The binder covered a patch made of two helical stretches, the adjoining loops and a short piece of strand, where a tryptophan lies among charged side chains. The target was the bacterial 3-deoxy-D-manno-octulosonate 8-phosphate phosphatase KdsC. All structures and binding outcomes here were computed, not measured.

Target sequence: MEPKIKILFMDVDGTLTDGKIYISNEGEIMKAFNAKDGYGIARLLKDYAIVPVIITGRNSKIVEHRCKEIWITEIYQGVHDKEEKLKEVANSFQCTLEECAYIGDDLNDLGCFEICGFCGCPNDAVDTIKKKSDYICKKDGGDGAVREFIECIILRNGGY

Starting minibinder, 63 residues: SEERLRRYIREYIEKQALRKGQTPEEFREAALEALEASGQYLTPDEIKIYKEVAEEVAQEVGQ

The predicted pose of the binder on its target:
Amino acid sequence: MEPKIKILFMDVDGTLTDGKIYISNEGEIMKAFNAKDGYGIARLLKDYAIVPVIITGRNSKIVEHRCKEIWITEIYQGVHDKEEKLKEVANSFQCTLEECAYIGDDLNDLGCFEICGFCGCPNDAVDTIKKKSDYICKKDGGDGAVREFIECIILRNGGY
Amino acid sequence: SEERLRRYIREYIEKQALRKGQTPEEFREAALEALEASGQYLTPDEIKIYKEVAEEVAQEVGQ
């Protein structure tokens, strides 16, 4: 029997977004997020008692604003070592790594993929990440992949 | 459960609205701003609970 997932860790660029980076002379100017992902995070994860967590290497006030909109309170930006942070957060919730899910799209997510109990990726993730995934979404990053993975987790947990 | 929902809402409010050195009224204003940003995902009953929890935290501010 597989343990139920209690925490969903998410990358941002290439996972919650399509991976395009909009840069001006003054730094980052925008990110585009998907509304269906927002509902999945703010409502579905809440209703099924799964904690949403952001882990990203970048620092972005845009991400802070989006998280405020969609009820993500566990936000870790500027993270150098994602695996170490993931273990710290899981421990702080008294959750095992087998109770953690991860969704990411690129090689900097590999370490997290190796330790989490259930891992998924958008359809447009790099091939190496797809090969390590338990679930490859049909939808692309920023285009509903996270919503799809959330529904997959809830079904895996025995939701109706 | 309502108990789990209240805890969830309280964690959100504290993250988004609670700052060191606030007056209770400054806290109340911040909590309402956070609700305006995020309330589309709450039912009317949950909004009522949000406001109840926000007032509980406001009473603790400045103590």

At the start, the binder's three helices and a loop gathered around target Trp71. Binder Tyr41 lay against target Gly38, Tyr39, Ala42 and Ile70, while binder Glu46 formed salt bridges with target Arg43 and Lys46. Each candidate was made from the running best and compared with it.

Carrying arginine in place of Glu11, the first candidate was predicted to bind more strongly than the starting design. The glutamate, on binder helix 1, had only grazed target Thr73. Arginine rested against that threonine and formed a salt bridge with target Glu74, so a positive charge probably suited this strand better. The mutation was kept.

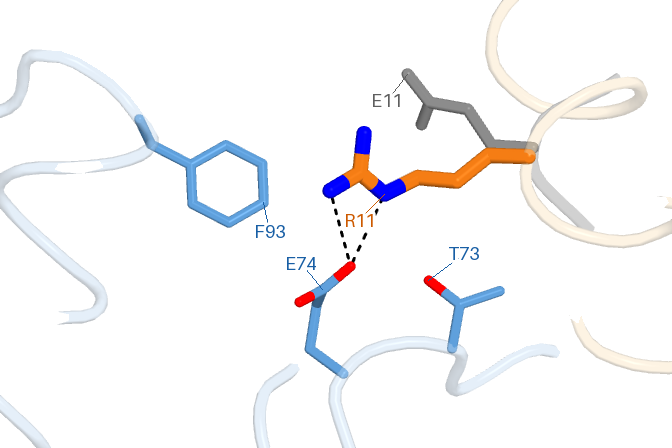
Arginine (orange) in place of Glu11 (gray), with target Thr73, Glu74 and Phe93 in blue. Dashes in these pictures mark polar contacts in a single prediction; some don't hold up in repeat predictions, and the text doesn't count them.

Arginine in place of Leu5, also on helix 1, meant a predicted loss in binding. Leucine had lightly brushed target Lys46. Arginine paired with target Asp47 but also came near target Arg43, and that repulsion may have outweighed the new salt bridge. Leucine stayed.

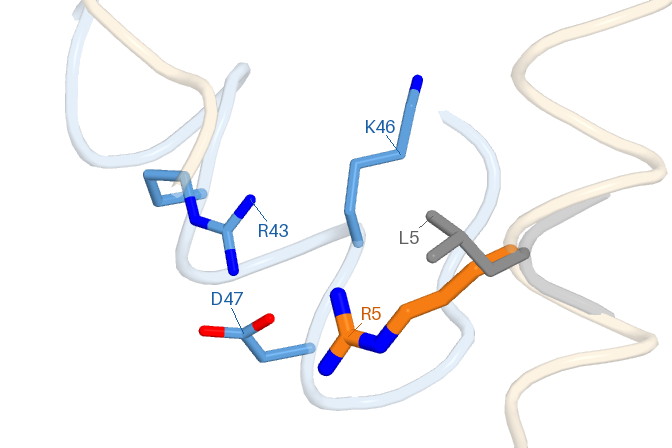
Arginine in place of Leu5, with target Arg43, Lys46 and Asp47.

Aspartate in place of Glu46, on helix 3, was evaluated next, and the prediction was strongly unfavorable. Glutamate had bridged target Arg43 and Lys46, whereas this candidate could not be placed reliably on the target. Aspartate keeps the charge but is one methylene shorter, so lost reach is a possible, unconfirmed explanation.

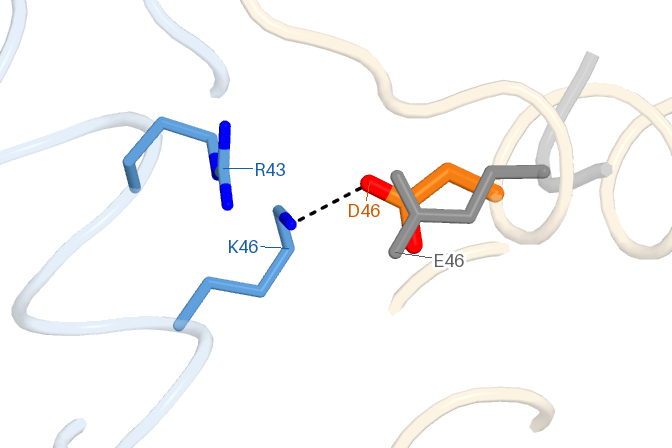
Aspartate in place of Glu46, with target Arg43 and Lys46.

The sequence containing aspartate in place of Arg4 and phenylalanine in place of Tyr12 was modelled as binding far more loosely. On helix 1, the arginine had touched target Ala49, while the tyrosine had hydrogen-bonded to the backbone of target Lys68 and lain against Lys68, Trp71 and Thr73. No trustworthy arrangement emerged for the new complex. Either the charge reversal or the missing hydroxyl could have been responsible, or both.

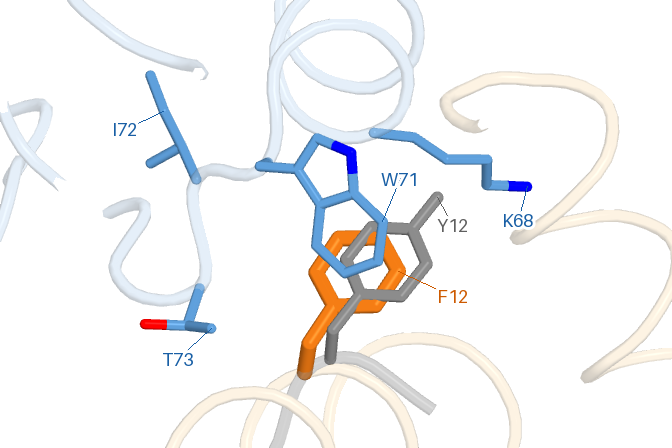
Phenylalanine in place of Tyr12, with target Lys68, Trp71, Ile72 and Thr73.

With methionine in place of Tyr8, the binder was expected to bind about as well as the running best. This helix 1 position kept its contact with target Lys46 and lost the one with Trp71, which suggested that the ring was dispensable. With nothing gained, tyrosine stayed.

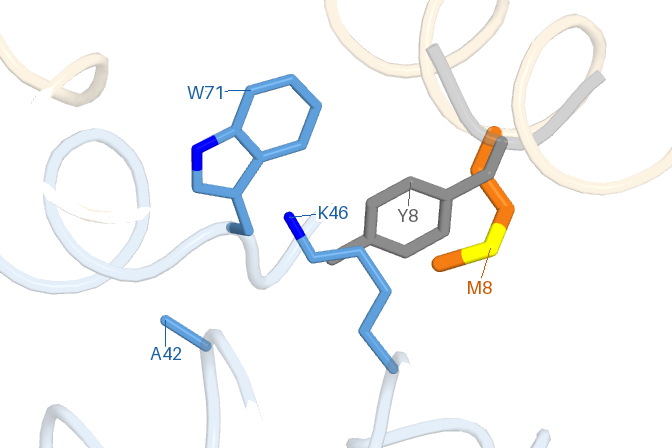
Methionine in place of Tyr8, with target Ala42, Lys46 and Trp71.

Valine in place of Ala37, together with glutamate in place of Pro44, brought a predicted gain. On helix 2, alanine had touched only target Lys68, and the larger valine reached Glu69 too. Binder position 44, on helix 3, made no lasting target contact with either residue. Extra packing is a plausible reason, but an effect of glutamate on the binder itself could not be excluded. Both mutations were carried forward.

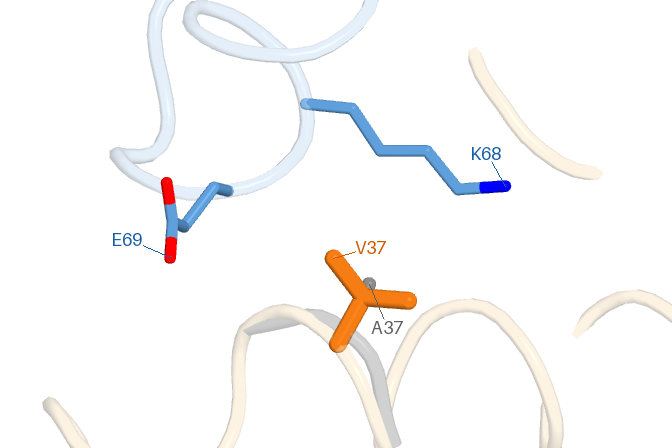
Valine in place of Ala37, with target Lys68 and Glu69.

For tyrosine in place of Gln16, on helix 1, the computed verdict was favorable. Glutamine had simply leaned on target Lys68. Tyrosine preserved that contact and added hydrogen bonds to the target backbone at Lys68 and Ile72, probably because its rigid ring held the hydroxyl within reach. This candidate became the running best.

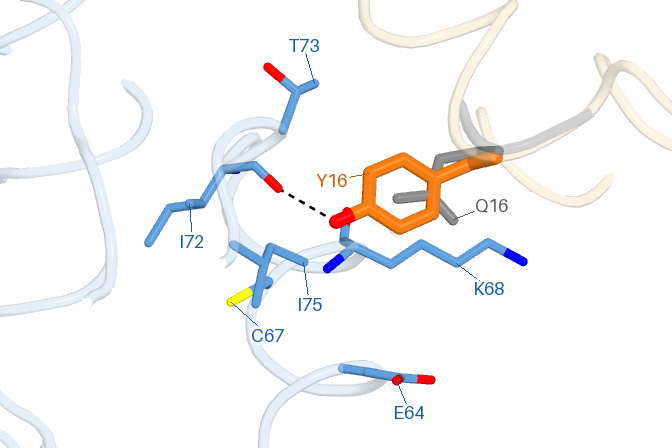
Tyrosine in place of Gln16, with target residues including Cys67, Lys68 and Ile72.

The candidate with leucine in place of Ser38 was predicted to bind more loosely. This helix 2 serine had nestled against target Glu69 and Trp71, hydrogen-bonding to the tryptophan through both side chain and backbone. Leucine kept only the packing against Trp71. Although binder Leu5 now touched that ring, the salt bridges from binder Glu33 to target Lys68 and from binder Glu46 to target Lys46 disappeared. The added bulk may have shifted the binder.

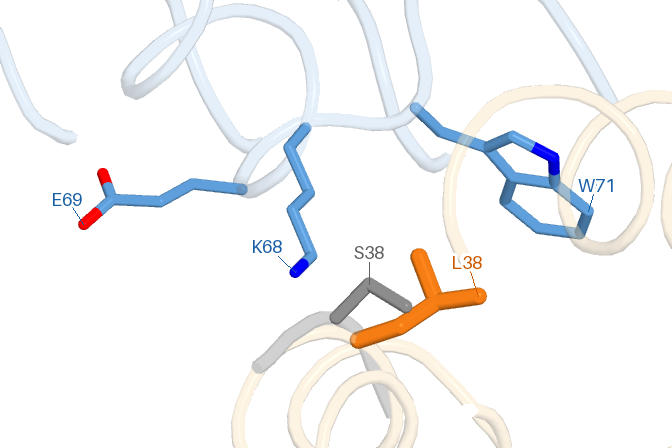
Leucine in place of Ser38, with target Lys68, Glu69 and Trp71.

Carrying alanine in place of Arg4, the binder showed no clear difference in predicted strength. The contact with target Ala49 vanished, so it had apparently contributed little. That did not settle the earlier double mutation, since alanine lacks aspartate's negative charge. Arginine was retained.

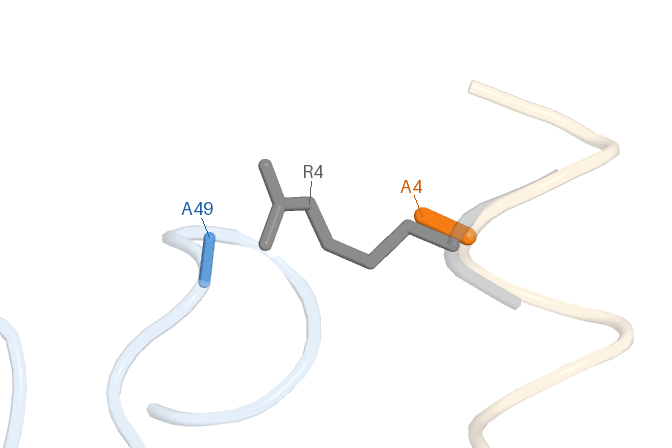
Alanine in place of Arg4, with target Ala49.

Tyrosine in place of Glu46 led to a large computed loss in binding. It lay against target Lys46 and hydrogen-bonded to Asp47, but the salt bridges were gone, as was the backbone hydrogen bond from binder Tyr41 to target Arg43. Removing a negative charge from beside target Asp47 evidently did not compensate.

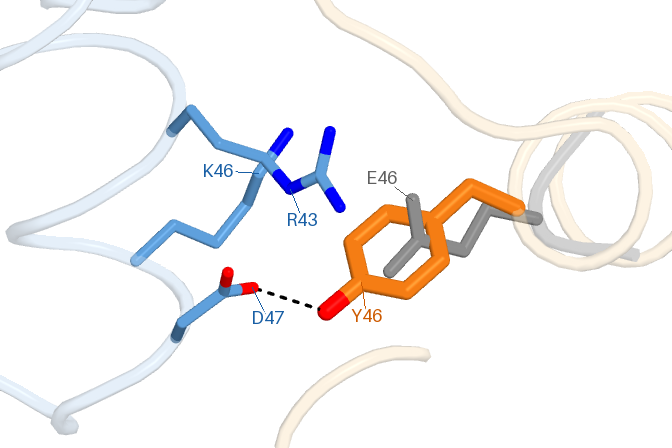
Tyrosine in place of Glu46, with target Arg43, Lys46 and Asp47.

Phenylalanine in place of Leu42, in the loop between binder helices 2 and 3, drew an unfavorable prediction. Leucine had touched target Trp71, and phenylalanine touched both Trp71 and Lys46. The contacts did not explain the decline, though the larger ring may have fitted awkwardly.

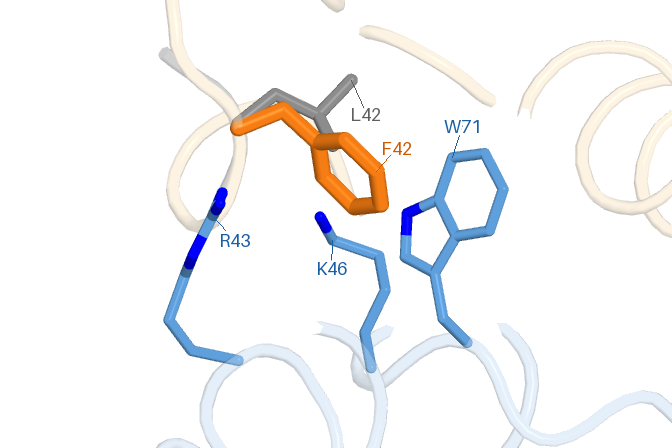
Phenylalanine in place of Leu42, with target Arg43, Lys46 and Trp71.

The sequence containing tyrosine in place of Val37 bound with about the same modelled tightness. Tyrosine kept the contact with target Glu69 but not Lys68. Binder Glu33 lost its salt bridge and binder Ser38 its side-chain hydrogen bond, while binder Tyr16 gained contact with target Thr73. These changes either mattered little or offset one another, and valine stayed.

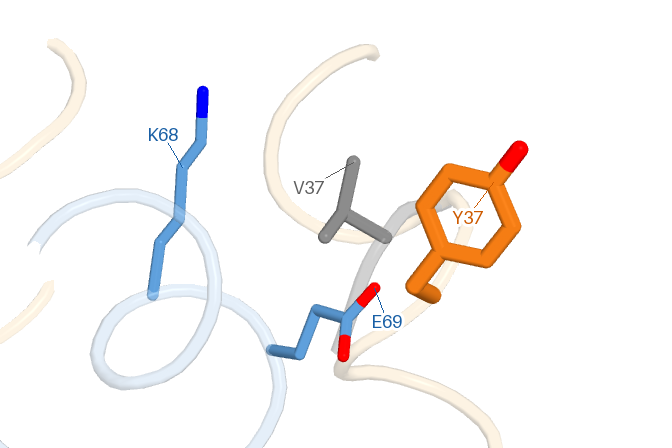
Tyrosine in place of Val37, with target Lys68 and Glu69.

With glutamine in place of both Tyr16 and Glu46, the binder was expected to be much weaker than the running best. Binder Gln16 still touched target Lys68 but lacked tyrosine's hydrogen bonds, and binder Gln46 merely skimmed target Lys46, forming no salt bridges. The backbone hydrogen bond from binder Tyr41 moved from target Arg43 to Lys46. Undoing the earlier gain at position 16 probably cost something, so the whole drop could not be assigned to the lost charge.

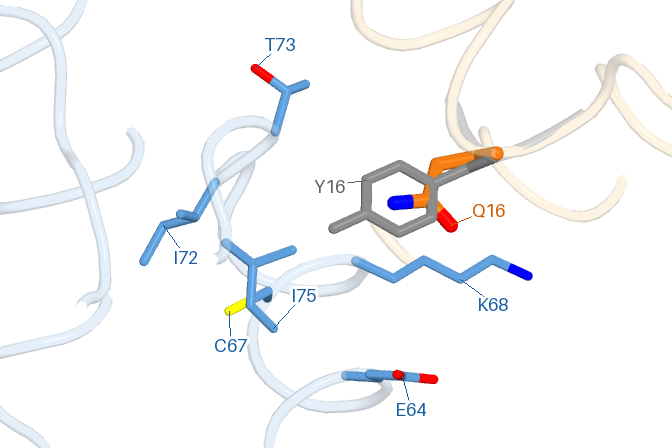
Glutamine in place of Tyr16, with target residues including Lys68, Ile72 and Thr73.

Glutamate in place of both Arg11 and Tyr41 produced a large predicted loss. Binder position 11 gave up its salt bridge with target Glu74. On helix 2, Glu41 found no stable partner where tyrosine had covered target Gly38, Tyr39, Ala42 and Ile70. Binder Gly39 and Gln40 picked up contacts, while binder Tyr8, Tyr12 and Val37 lost some. A carboxylate likely suited the ring's site poorly, although the reversal at position 11 presumably contributed too.

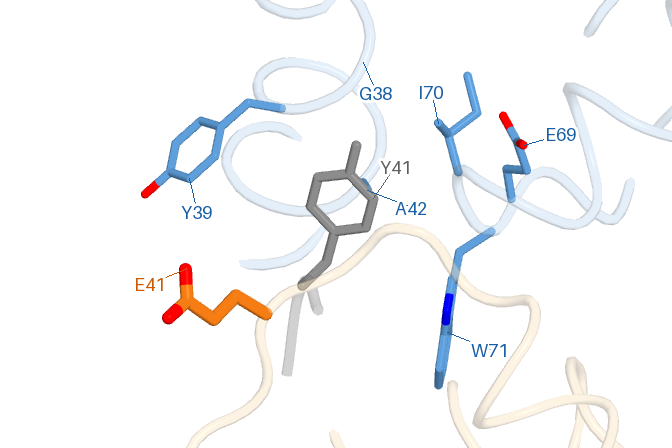
Glutamate in place of Tyr41, with target residues including Gly38, Tyr39, Ala42 and Ile70.

Isoleucine in place of Tyr41 was evaluated alone, and the computed effect was unfavorable. It touched target Ala42 and Arg43 and kept the backbone hydrogen bond, but no longer reached target Gly38, Tyr39 or Ile70. Binder Arg4 gained a hydrogen bond to the backbone of target Asp47, and binder Glu33 lost its salt bridge. Hydrophobicity alone seemed insufficient without the ring's length and breadth.

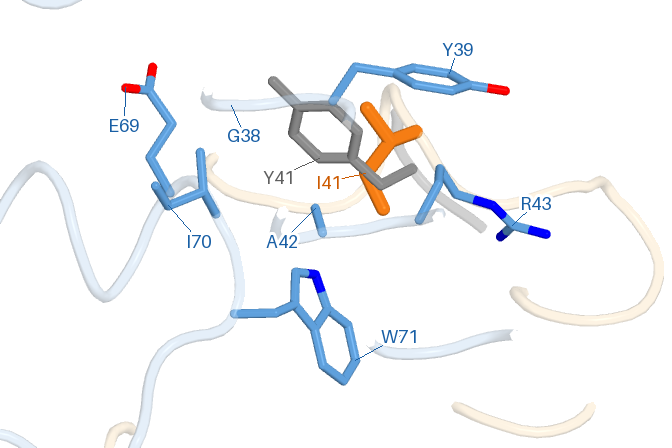
Isoleucine in place of Tyr41, with target residues including Tyr39, Ala42, Arg43 and Ile70.

The candidate with phenylalanine in place of Tyr50, on helix 3, was predicted to bind about as tightly as the running best. Either ring rested on target Trp71, and binder Tyr16 added a contact with target Thr73. The hydroxyl appeared unnecessary here, but the mutation was not adopted.

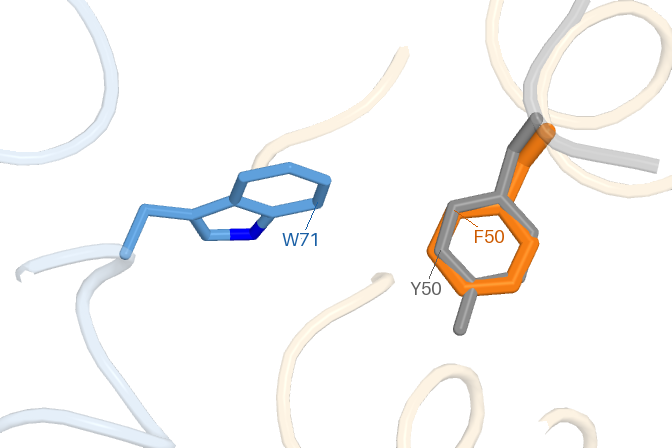
Phenylalanine in place of Tyr50, with target Trp71.

Carrying asparagine in place of Glu46, the binder was modelled as weaker. The short, neutral side chain held no persistent target contact, and binder Tyr41 again lost its backbone hydrogen bond to target Arg43. This fitted a need for both charge and reach, although the contacts did not explain why asparagine cost less than aspartate.

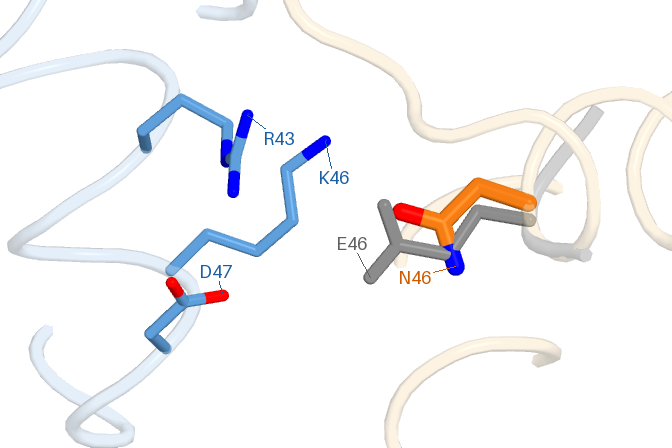
Asparagine in place of Glu46, with target Arg43, Lys46 and Asp47.

Glutamine in place of Tyr8 made no appreciable difference to predicted binding. It lost contact with target Trp71 but stayed against target Lys46 and hydrogen-bonded to its backbone, while binder Glu46 lost its salt bridge to that lysine. As with methionine, the position seemed tolerant, and tyrosine was kept.

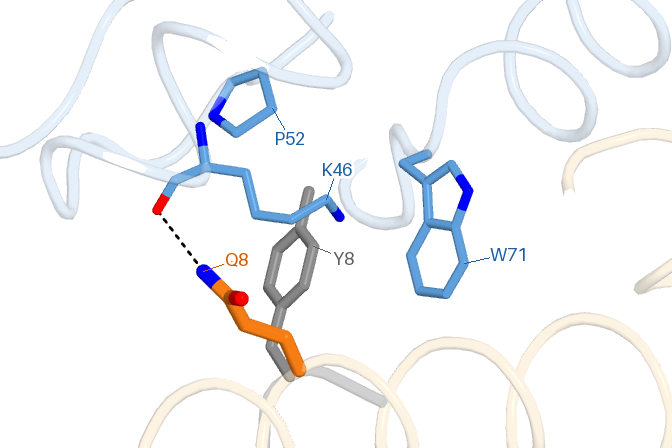
Glutamine in place of Tyr8, with target Lys46, Pro52 and Trp71.

The best design overall carried arginine in place of Glu11, tyrosine in place of Gln16, valine in place of Ala37 and glutamate in place of Pro44. It was predicted to bind far better than the start, with a confidently modelled interface.

Final sequence: SEERLRRYIRRYIEKYALRKGQTPEEFREAALEALEVSGQYLTEDEIKIYKEVAEEVAQEVGQ

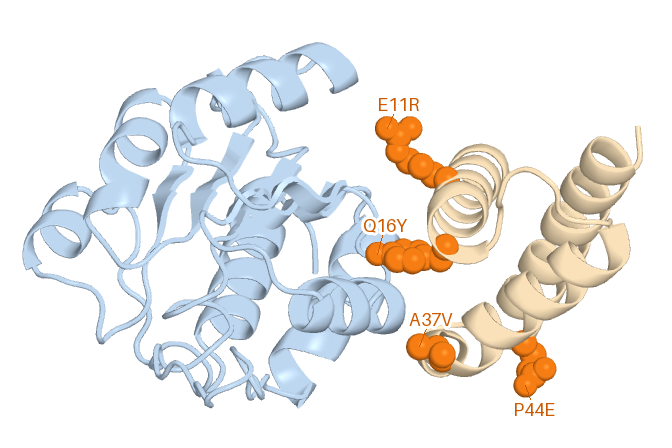
The final complex, with the target in pale blue, the binder in pale orange and the side chains that differ from the start as orange spheres.

Against this target, the predictions favored glutamate at binder position 46, reaching target Arg43 and Lys46, and tyrosine at position 41, spanning target Gly38, Tyr39, Ala42 and Ile70. Around target Trp71, they preferred a small serine at binder position 38 and leucine at 42, alongside Ile9, Tyr12 and an aromatic ring at 50. They also rewarded arginine at binder position 11, facing target Glu74, and tyrosine at 16, hydrogen-bonding to the target backbone. Binder Val37 and Glu44 were favored as a pair, with their separate shares unknown.

The binder tolerated alanine at position 4, methionine or glutamine at 8, and tyrosine at 37. The predictions argued against shortening or neutralizing binder Glu46, removing the ring at 41, adding bulk at 38 or 42, and placing a positive charge at 5, close to target Arg43.